Side-chain choices for a minibinder against N-acetyl-S-hydroxy-L-cysteine reductase

How do you cover a surface where greasy side chains sit right beside charged ones? That is the problem at this site on N-acetyl-S-hydroxy-L-cysteine reductase from Bacillales, which spans a helix and the neighbouring strands. Shielding hydrocarbon from water is generally favourable, while shielding a charge carries a cost that new interactions have to repay.

Target sequence, possibly one domain of the enzyme: MSDVVNIVVWSKKGCSYCEEVKNYLNEKGFPFQNIDVSEKEKLRDILQVKYGVRHVPVVEIGRGNQYQGITEIGIEHLDLALANHAQIKEAKR

Starting minibinder, 65 residues: SSKTVTAEVIKEENGYAIKVIIIVEEDGEEEEVQIYLTFQPKNAKEKRMIYEDAKVLKEYFEENQ

Predicted structure:
Amino acid sequence: MSDVVNIVVWSKKGCSYCEEVKNYLNEKGFPFQNIDVSEKEKLRDILQVKYGVRHVPVVEIGRGNQYQGITEIGIEHLDLALANHAQIKEAKR
Amino acid sequence: SSKTVTAEVIKEENGYAIKVIIIVEEDGEEEEVQIYLTFQPKNAKEKRMIYEDAKVLKEYFEENQ
């Protein structure tokens, strides 16, 4: 299914905001994959190359070759991005 | 039950991607999860790092569930 939304959450141990993001996605029923960067500097290097940040959480949302990274603090940023991508799923054309 | 993880570097028209496929078999049912990470390397060094990044991601998902 080419219009399936792909969600990746970059997180670390002891990150309360990371847990808030994951809980929000679970409550909304959005499946996601977690990448725990704790003690893994190579994983943080990937974030730095891709988004210019080494902090977490970072949420990636995408379909096909269109991806958006959310590096800003605040569930409202994630909620807006999810609504836009879910809207595409509902269109079903 | 079993778990298979692959990570493949894909060259696209305007960049690169790492496609991670995780296949989990349980009670004769198979679930497949795809993770697709896009990259826009700025130089040859960053291009070479994408292949190492794919290996790092493969190893991560093999060890973490």

All structures and outcomes here come from a predictive model, and real binding may differ.

The binder starts with its third strand against target Val8, Gln33, Ile46, Lys50 and Tyr67, and its helix against target residues including Ile35, Lys42, Leu43 and Ile46. Each step alters the running best and is compared with it, and only swaps that yield a new running best carry forward.

Step 1. Swapping glutamate 12 to isoleucine in the binder's first strand leaves predicted affinity about the same. Either side chain only grazes target Asn65, which suggests that charge matters little this far out. Binder Leu37 picks up a contact with target Glu60, to no evident benefit, and the starting design remains the running best.

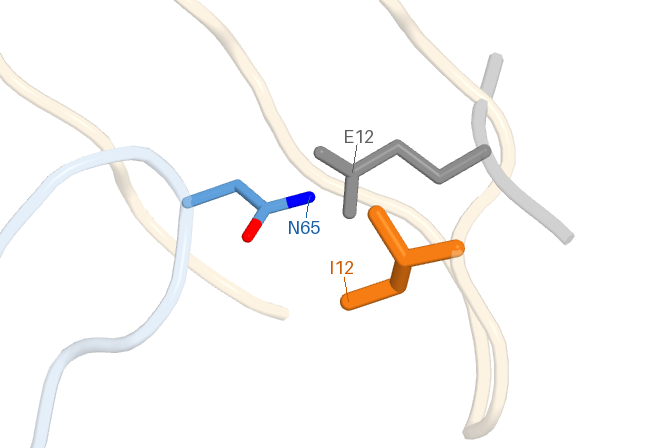
Glutamate 12 to isoleucine near target Asn65, with the old side chain in gray, the new one in orange and target residues in blue. Here and below, any dashes link polar atoms that lie close in one sampled model; a bond that most other predictions lack is treated as absent in the text.

Step 2. With leucine 57 to proline in the binder's helix, predicted affinity decreases sharply. Leu57 rests against target Ile46, whereas the proline variant cannot be placed reliably on the target. Proline lacks the backbone NH needed for helical hydrogen bonding, so it probably distorts the helix as well as removing a hydrophobic contact.

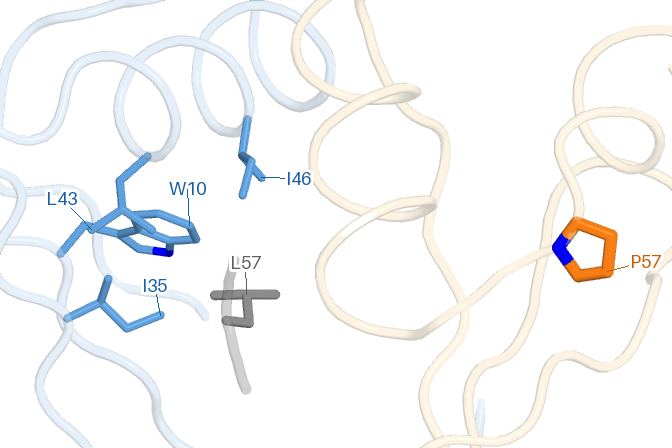
Leucine 57 to proline, overlaid on the earlier design's pose, with target Trp10, Ile35, Leu43 and Ile46.

Step 3. Changing isoleucine 35 to asparagine in the binder's third strand decreases predicted affinity. The isoleucine lies against target Val8 and Gln33. With asparagine the binding arrangement is uncertain, so there are no new contacts to compare, but a polar amide is plausibly a poor partner for the valine's methyl groups.

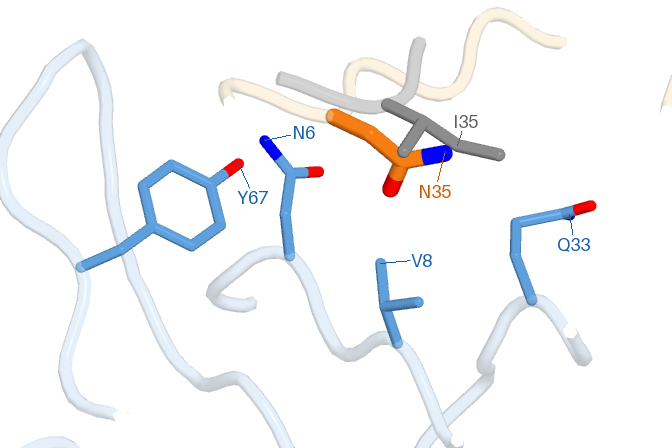
Isoleucine 35 to asparagine, with target Asn6, Val8, Gln33 and Tyr67.

Step 4. The swap is aspartate 53 to phenylalanine in the binder's helix, and predicted affinity increases greatly. Aspartate contacts only Ile46 on the target helix, while the ring spans Asp45, Ile46 and Val49. Binder Met49 also gains contact with target Val49. The likely benefit is broader hydrophobic coverage, perhaps helped by removing a negative charge near target Asp45. This becomes the running best.

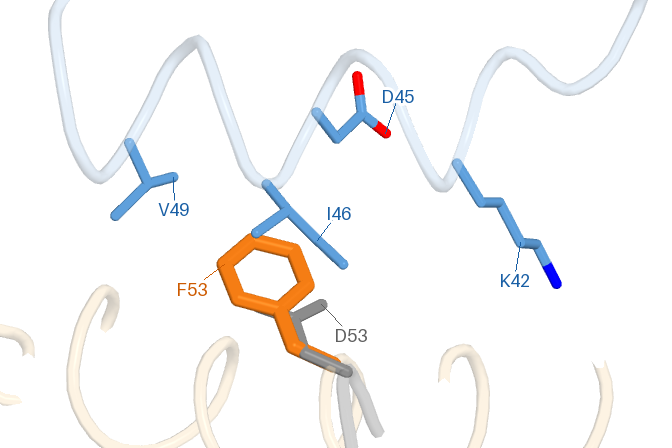
Aspartate 53 to phenylalanine beside target Lys42, Asp45, Ile46 and Val49.

Step 5. Back on the third strand, isoleucine 35 to tyrosine increases predicted affinity. Tyrosine keeps the contact with target Val8, trades Gln33 for Glu60 and Tyr67, and hydrogen bonds to target Trp10 and Glu60. It seems well matched to a mixed patch, offering a ring to the nonpolar surfaces and a hydroxyl to the polar groups. The running best now carries Tyr35 and Phe53.

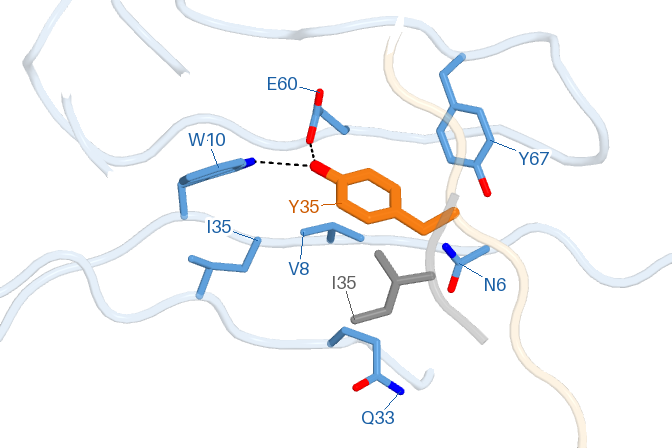
Isoleucine 35 to tyrosine among target Val8, Trp10, Gln33, Glu60 and Tyr67.

Step 6. Two swaps come together, leucine 37 to isoleucine in the third strand and methionine 49 to glycine in the helix, and predicted affinity decreases. Leu37 only skims target Trp10, Ile46, Lys50 and Glu60, while Ile37 settles against Lys50. Glycine gives up methionine's contact with target Val49. Binder Gln34 also loses its backbone hydrogen bond to target Asn6, and Tyr35 loses its links to target Trp10 and Tyr67. Glycine may loosen the helix, but neither swap can be blamed individually.

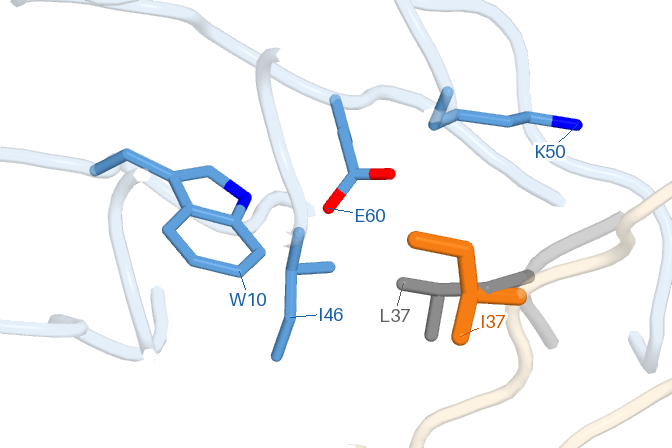
Leucine 37 to isoleucine, with target Trp10, Ile46, Lys50 and Glu60.

Step 7. Taking leucine 37 to aspartate decreases predicted affinity. In place of leucine's glancing contacts, aspartate forms a salt bridge with target Lys50 but also sits close to the negative Glu60. A few contacts appear elsewhere, while binder Gln34 loses its backbone bonds to target Asn6 and Tyr67, and Tyr35 its bond to target Trp10. Repulsion and the cost of dehydrating a carboxylate may outweigh the salt bridge.

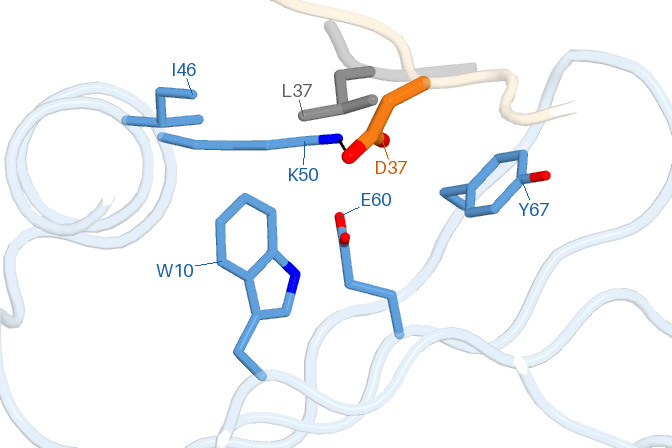
Leucine 37 to aspartate near target Trp10, Ile46, Lys50, Glu60 and Tyr67.

Step 8. For phenylalanine 53 to leucine, the result is a large decrease in predicted affinity. Leucine still meets target Asp45 and Ile46 but no longer reaches Val49. Some packing is gained elsewhere, yet the same strand hydrogen bonds disappear as in step 7. Being hydrophobic is apparently not enough here, and the reach and flat face of the ring probably matter.

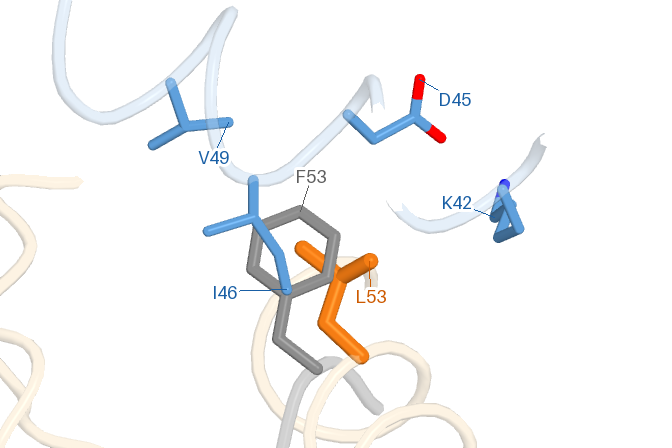
Phenylalanine 53 to leucine, with target Lys42, Asp45, Ile46 and Val49.

Step 9. After glutamine 34 to phenylalanine in the third strand, predicted affinity is essentially unchanged. Both residues hydrogen bond through the backbone to target Asn6 and Tyr67, and the ring adds a contact with target Gly64. Main-chain bonds can survive a very different side chain, which may explain the tolerance. Gln34 stays in the running best.

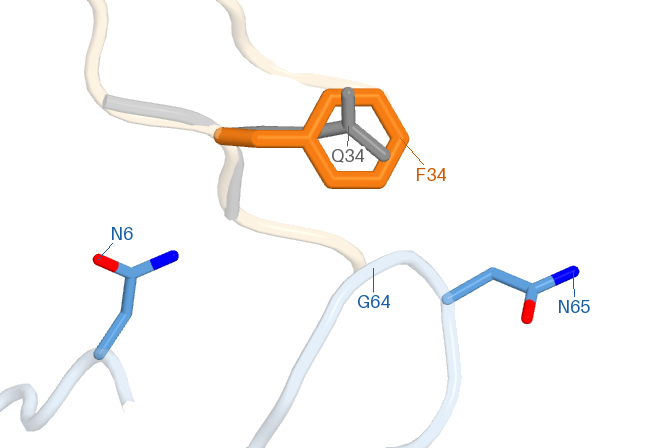
Glutamine 34 to phenylalanine beside target Asn6, Gly64 and Asn65.

Step 10. Further along that strand, threonine 38 to lysine makes no appreciable difference to predicted affinity. Threonine bonds to target Lys50 through both backbone and side chain, and lysine retains only the backbone bond. The hydroxyl therefore looks dispensable, and the flexible lysine can presumably hold its charge away from the target's.

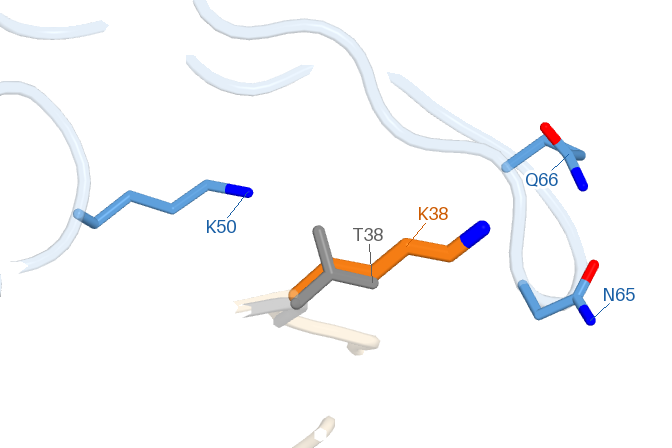
Threonine 38 to lysine, with target Lys50, Asn65 and Gln66.

Step 11. With the opposite charge, threonine 38 to aspartate, predicted affinity again holds steady. The backbone bond to target Lys50 persists and a salt bridge replaces the side-chain hydrogen bond, while binder Tyr35 loses its bond to target Trp10. Since neutral, positive and negative residues fare alike, the shared backbone bond may be what counts at this position. Thr38 is retained.

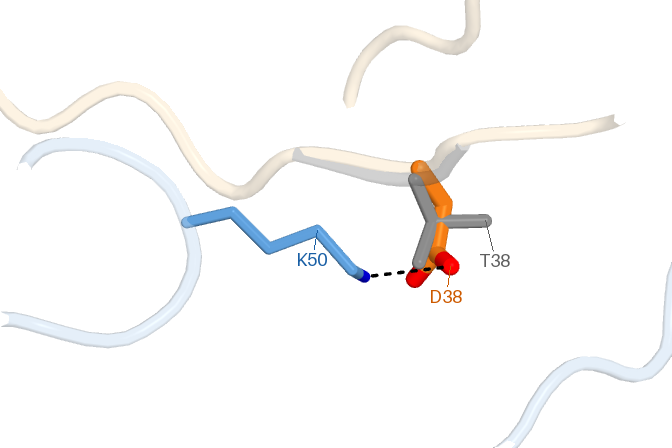
Threonine 38 to aspartate next to target Lys50.

Step 12. Pairing tyrosine 35 to leucine with phenylalanine 53 to tyrosine decreases predicted affinity steeply. Leu35 touches target Val8 and Gln33 but lacks tyrosine's interactions with Trp10, Glu60 and Tyr67. Tyr53 covers the same target residues as phenylalanine, although binder Phe39 and Met49 both lose contact with target Val49. The strand losses and the added hydroxyl on the helix could each contribute, and this step cannot separate them.

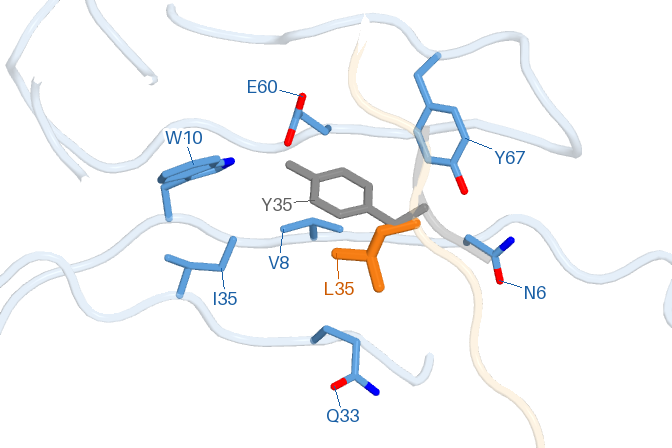
Tyrosine 35 to leucine among target Val8, Trp10, Gln33, Glu60 and Tyr67.

Step 13. The third strand takes valine 33 to threonine together with glutamine 34 to valine, and predicted affinity increases. Val33 only brushes target Asn6 and Gln33, whereas Thr33 sits against Asn6. Val34 adds contact with target Gly64 and keeps the backbone bond to Tyr67, though not the one to Asn6. Threonine may suit its polar neighbour, and branched valine generally favours a strand, but the credit belongs to the pair. Both join the running best.

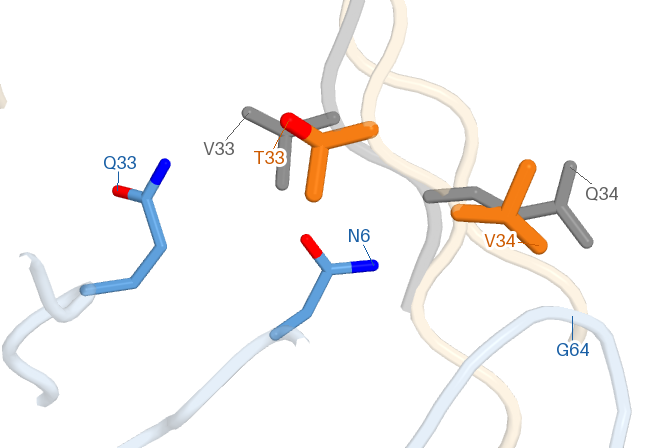
Valine 33 to threonine and glutamine 34 to valine, with target Asn6, Gln33 and Gly64.

Step 14. Tyrosine 35 to leucine, now on its own, decreases predicted affinity. Leucine contacts target Val8 and Gln33, giving up the packing against target Ile35, Glu60 and Tyr67 and the hydrogen bonds to Trp10 and Glu60. Binder Thr33 and Val34 also slip off target Asn6 and Gly64. This supports the value of a ring with a polar tip. The drop is smaller than in step 12, hinting that Tyr53 does some harm there, though the backgrounds differ.

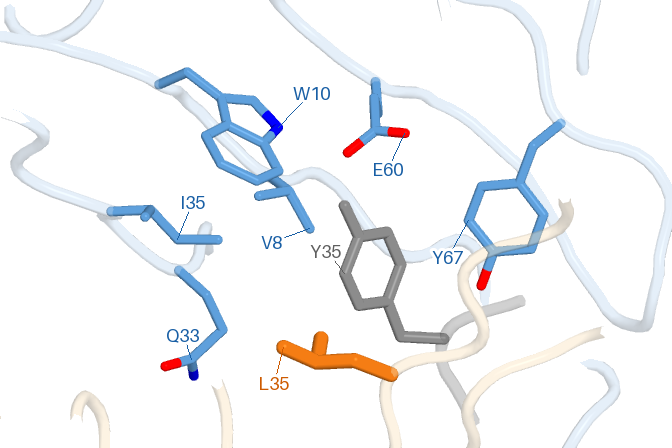
Tyrosine 35 to leucine, with target Val8, Trp10, Gln33, Ile35, Glu60 and Tyr67.

Step 15. On swapping phenylalanine 39 to methionine in the third strand, predicted affinity decreases by a wide margin. The ring lies across target Ile46, Val49 and Lys50, and methionine keeps only Val49 and Lys50. Binder Thr33, Val34 and Tyr35 lose their respective links to target Asn6, Gly64 and Trp10. A rigid ring probably covers this part of the helix more fully and helps seat the whole strand.

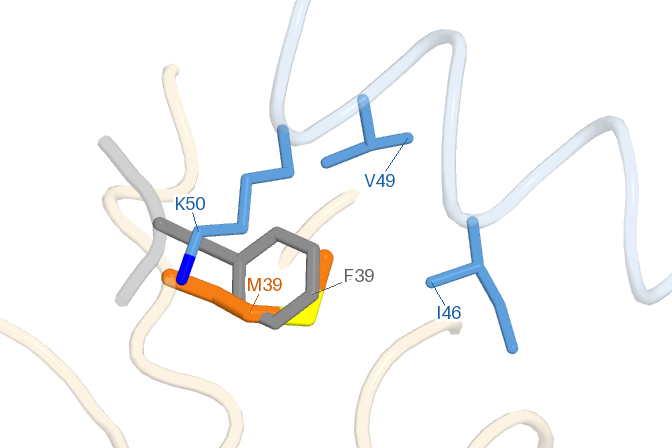
Phenylalanine 39 to methionine beside target Ile46, Val49 and Lys50.

Step 16. Leucine 37 to glutamine brings a large decrease in predicted affinity. Glutamine hydrogen bonds to target Lys50 and Glu60, where leucine makes only faint contact. However, binder Thr33 leaves target Asn6, and Val34 loses both its Gly64 contact and its backbone bond to target Tyr67. As with aspartate, new polar interactions here coincide with losses along the strand, so satisfying them may pull it out of position.

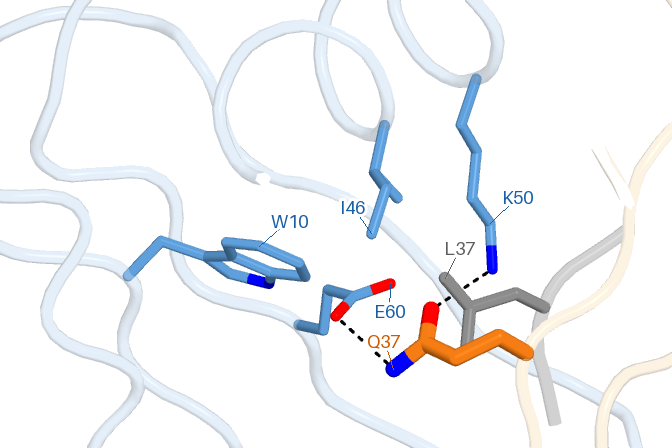
Leucine 37 to glutamine among target Trp10, Ile46, Lys50 and Glu60.

Step 17. In the loop at the binder's N terminus, lysine 3 to proline increases predicted affinity. Neither residue makes a consistent contact with the target, so the contacts do not explain the gain. Proline might stiffen the loop, but that is conjecture. The swap enters the running best.

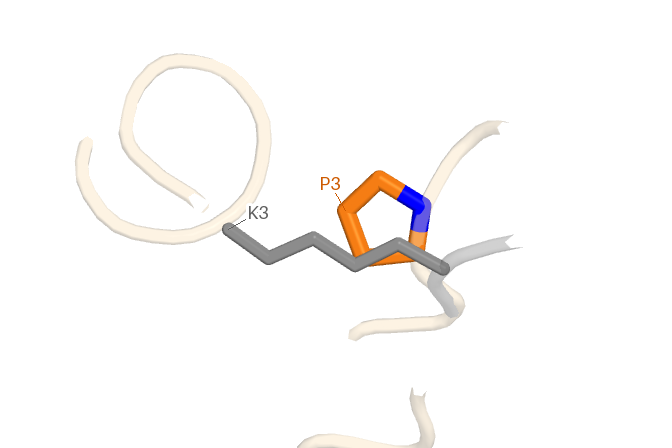
Lysine 3 to proline, with no target residue near enough to show.

Step 18. With phenylalanine 53 to arginine, predicted affinity decreases strongly. Arginine forms a salt bridge with target Asp45, bonds to the backbone of Lys42 and lies along both residues and Ile46, but it misses Val49. The strand also loses the same links as in step 15. Aspartate, leucine and arginine all fail to reach target Val49 and all trail far behind phenylalanine, which suggests that covering it matters more than pairing the nearby charge.

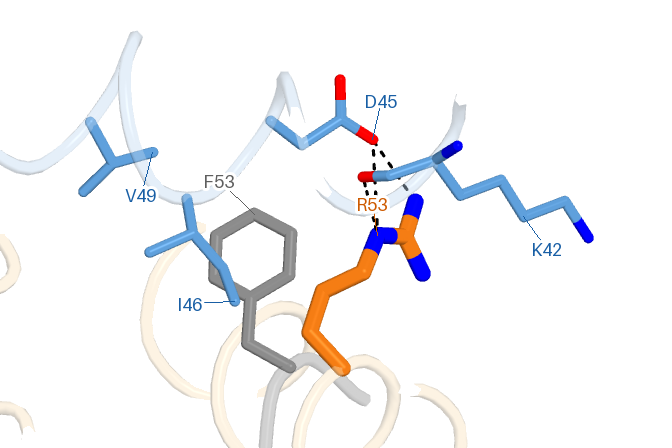
Phenylalanine 53 to arginine, with target Lys42, Asp45, Ile46 and Val49.

The best design overall is the one from step 17, with far higher predicted affinity than the start and a confidently modelled interface. It combines lysine 3 to proline, valine 33 to threonine, glutamine 34 to valine, isoleucine 35 to tyrosine and aspartate 53 to phenylalanine.

Final sequence: SSPTVTAEVIKEENGYAIKVIIIVEEDGEEEETVYYLTFQPKNAKEKRMIYEFAKVLKEYFEENQ

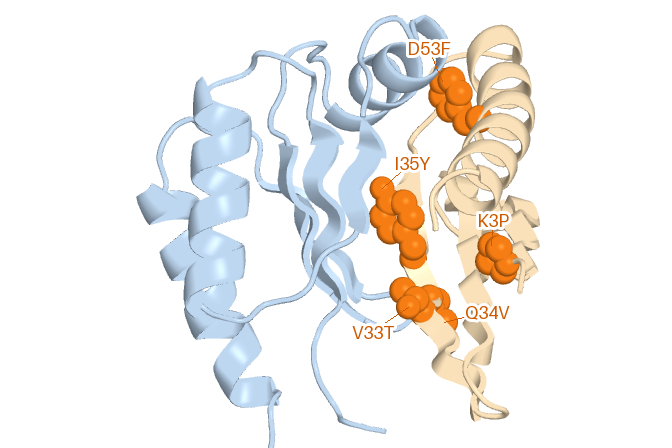
The final complex, with the target in pale blue, the binder in pale orange and the side chains that differ from the start as orange spheres.

So what does this target want? The predictions favour aromatic anchors: binder Phe53 and Phe39 over target Ile46 and Val49, and binder Tyr35 against target Val8 and Tyr67, with its hydroxyl reaching Trp10 and Glu60. They also favour keeping leucine at binder positions 37 and 57. Binder Val56, Tyr60 and Phe61 complete the helical contact face, though no swap tests them.

Along the strand, the favoured arrangement keeps backbone hydrogen bonds to target Tyr67 and Lys50 and uses Thr33 with Val34. Binder positions 12 and 38 tolerate the changes tried, and proline is favoured at position 3, away from the interface. The predictions argue against proline at helix position 57, aspartate or glutamine at 37, and nonaromatic side chains at 35, 39 or 53, even where the replacement offers a new salt bridge or hydrogen bond.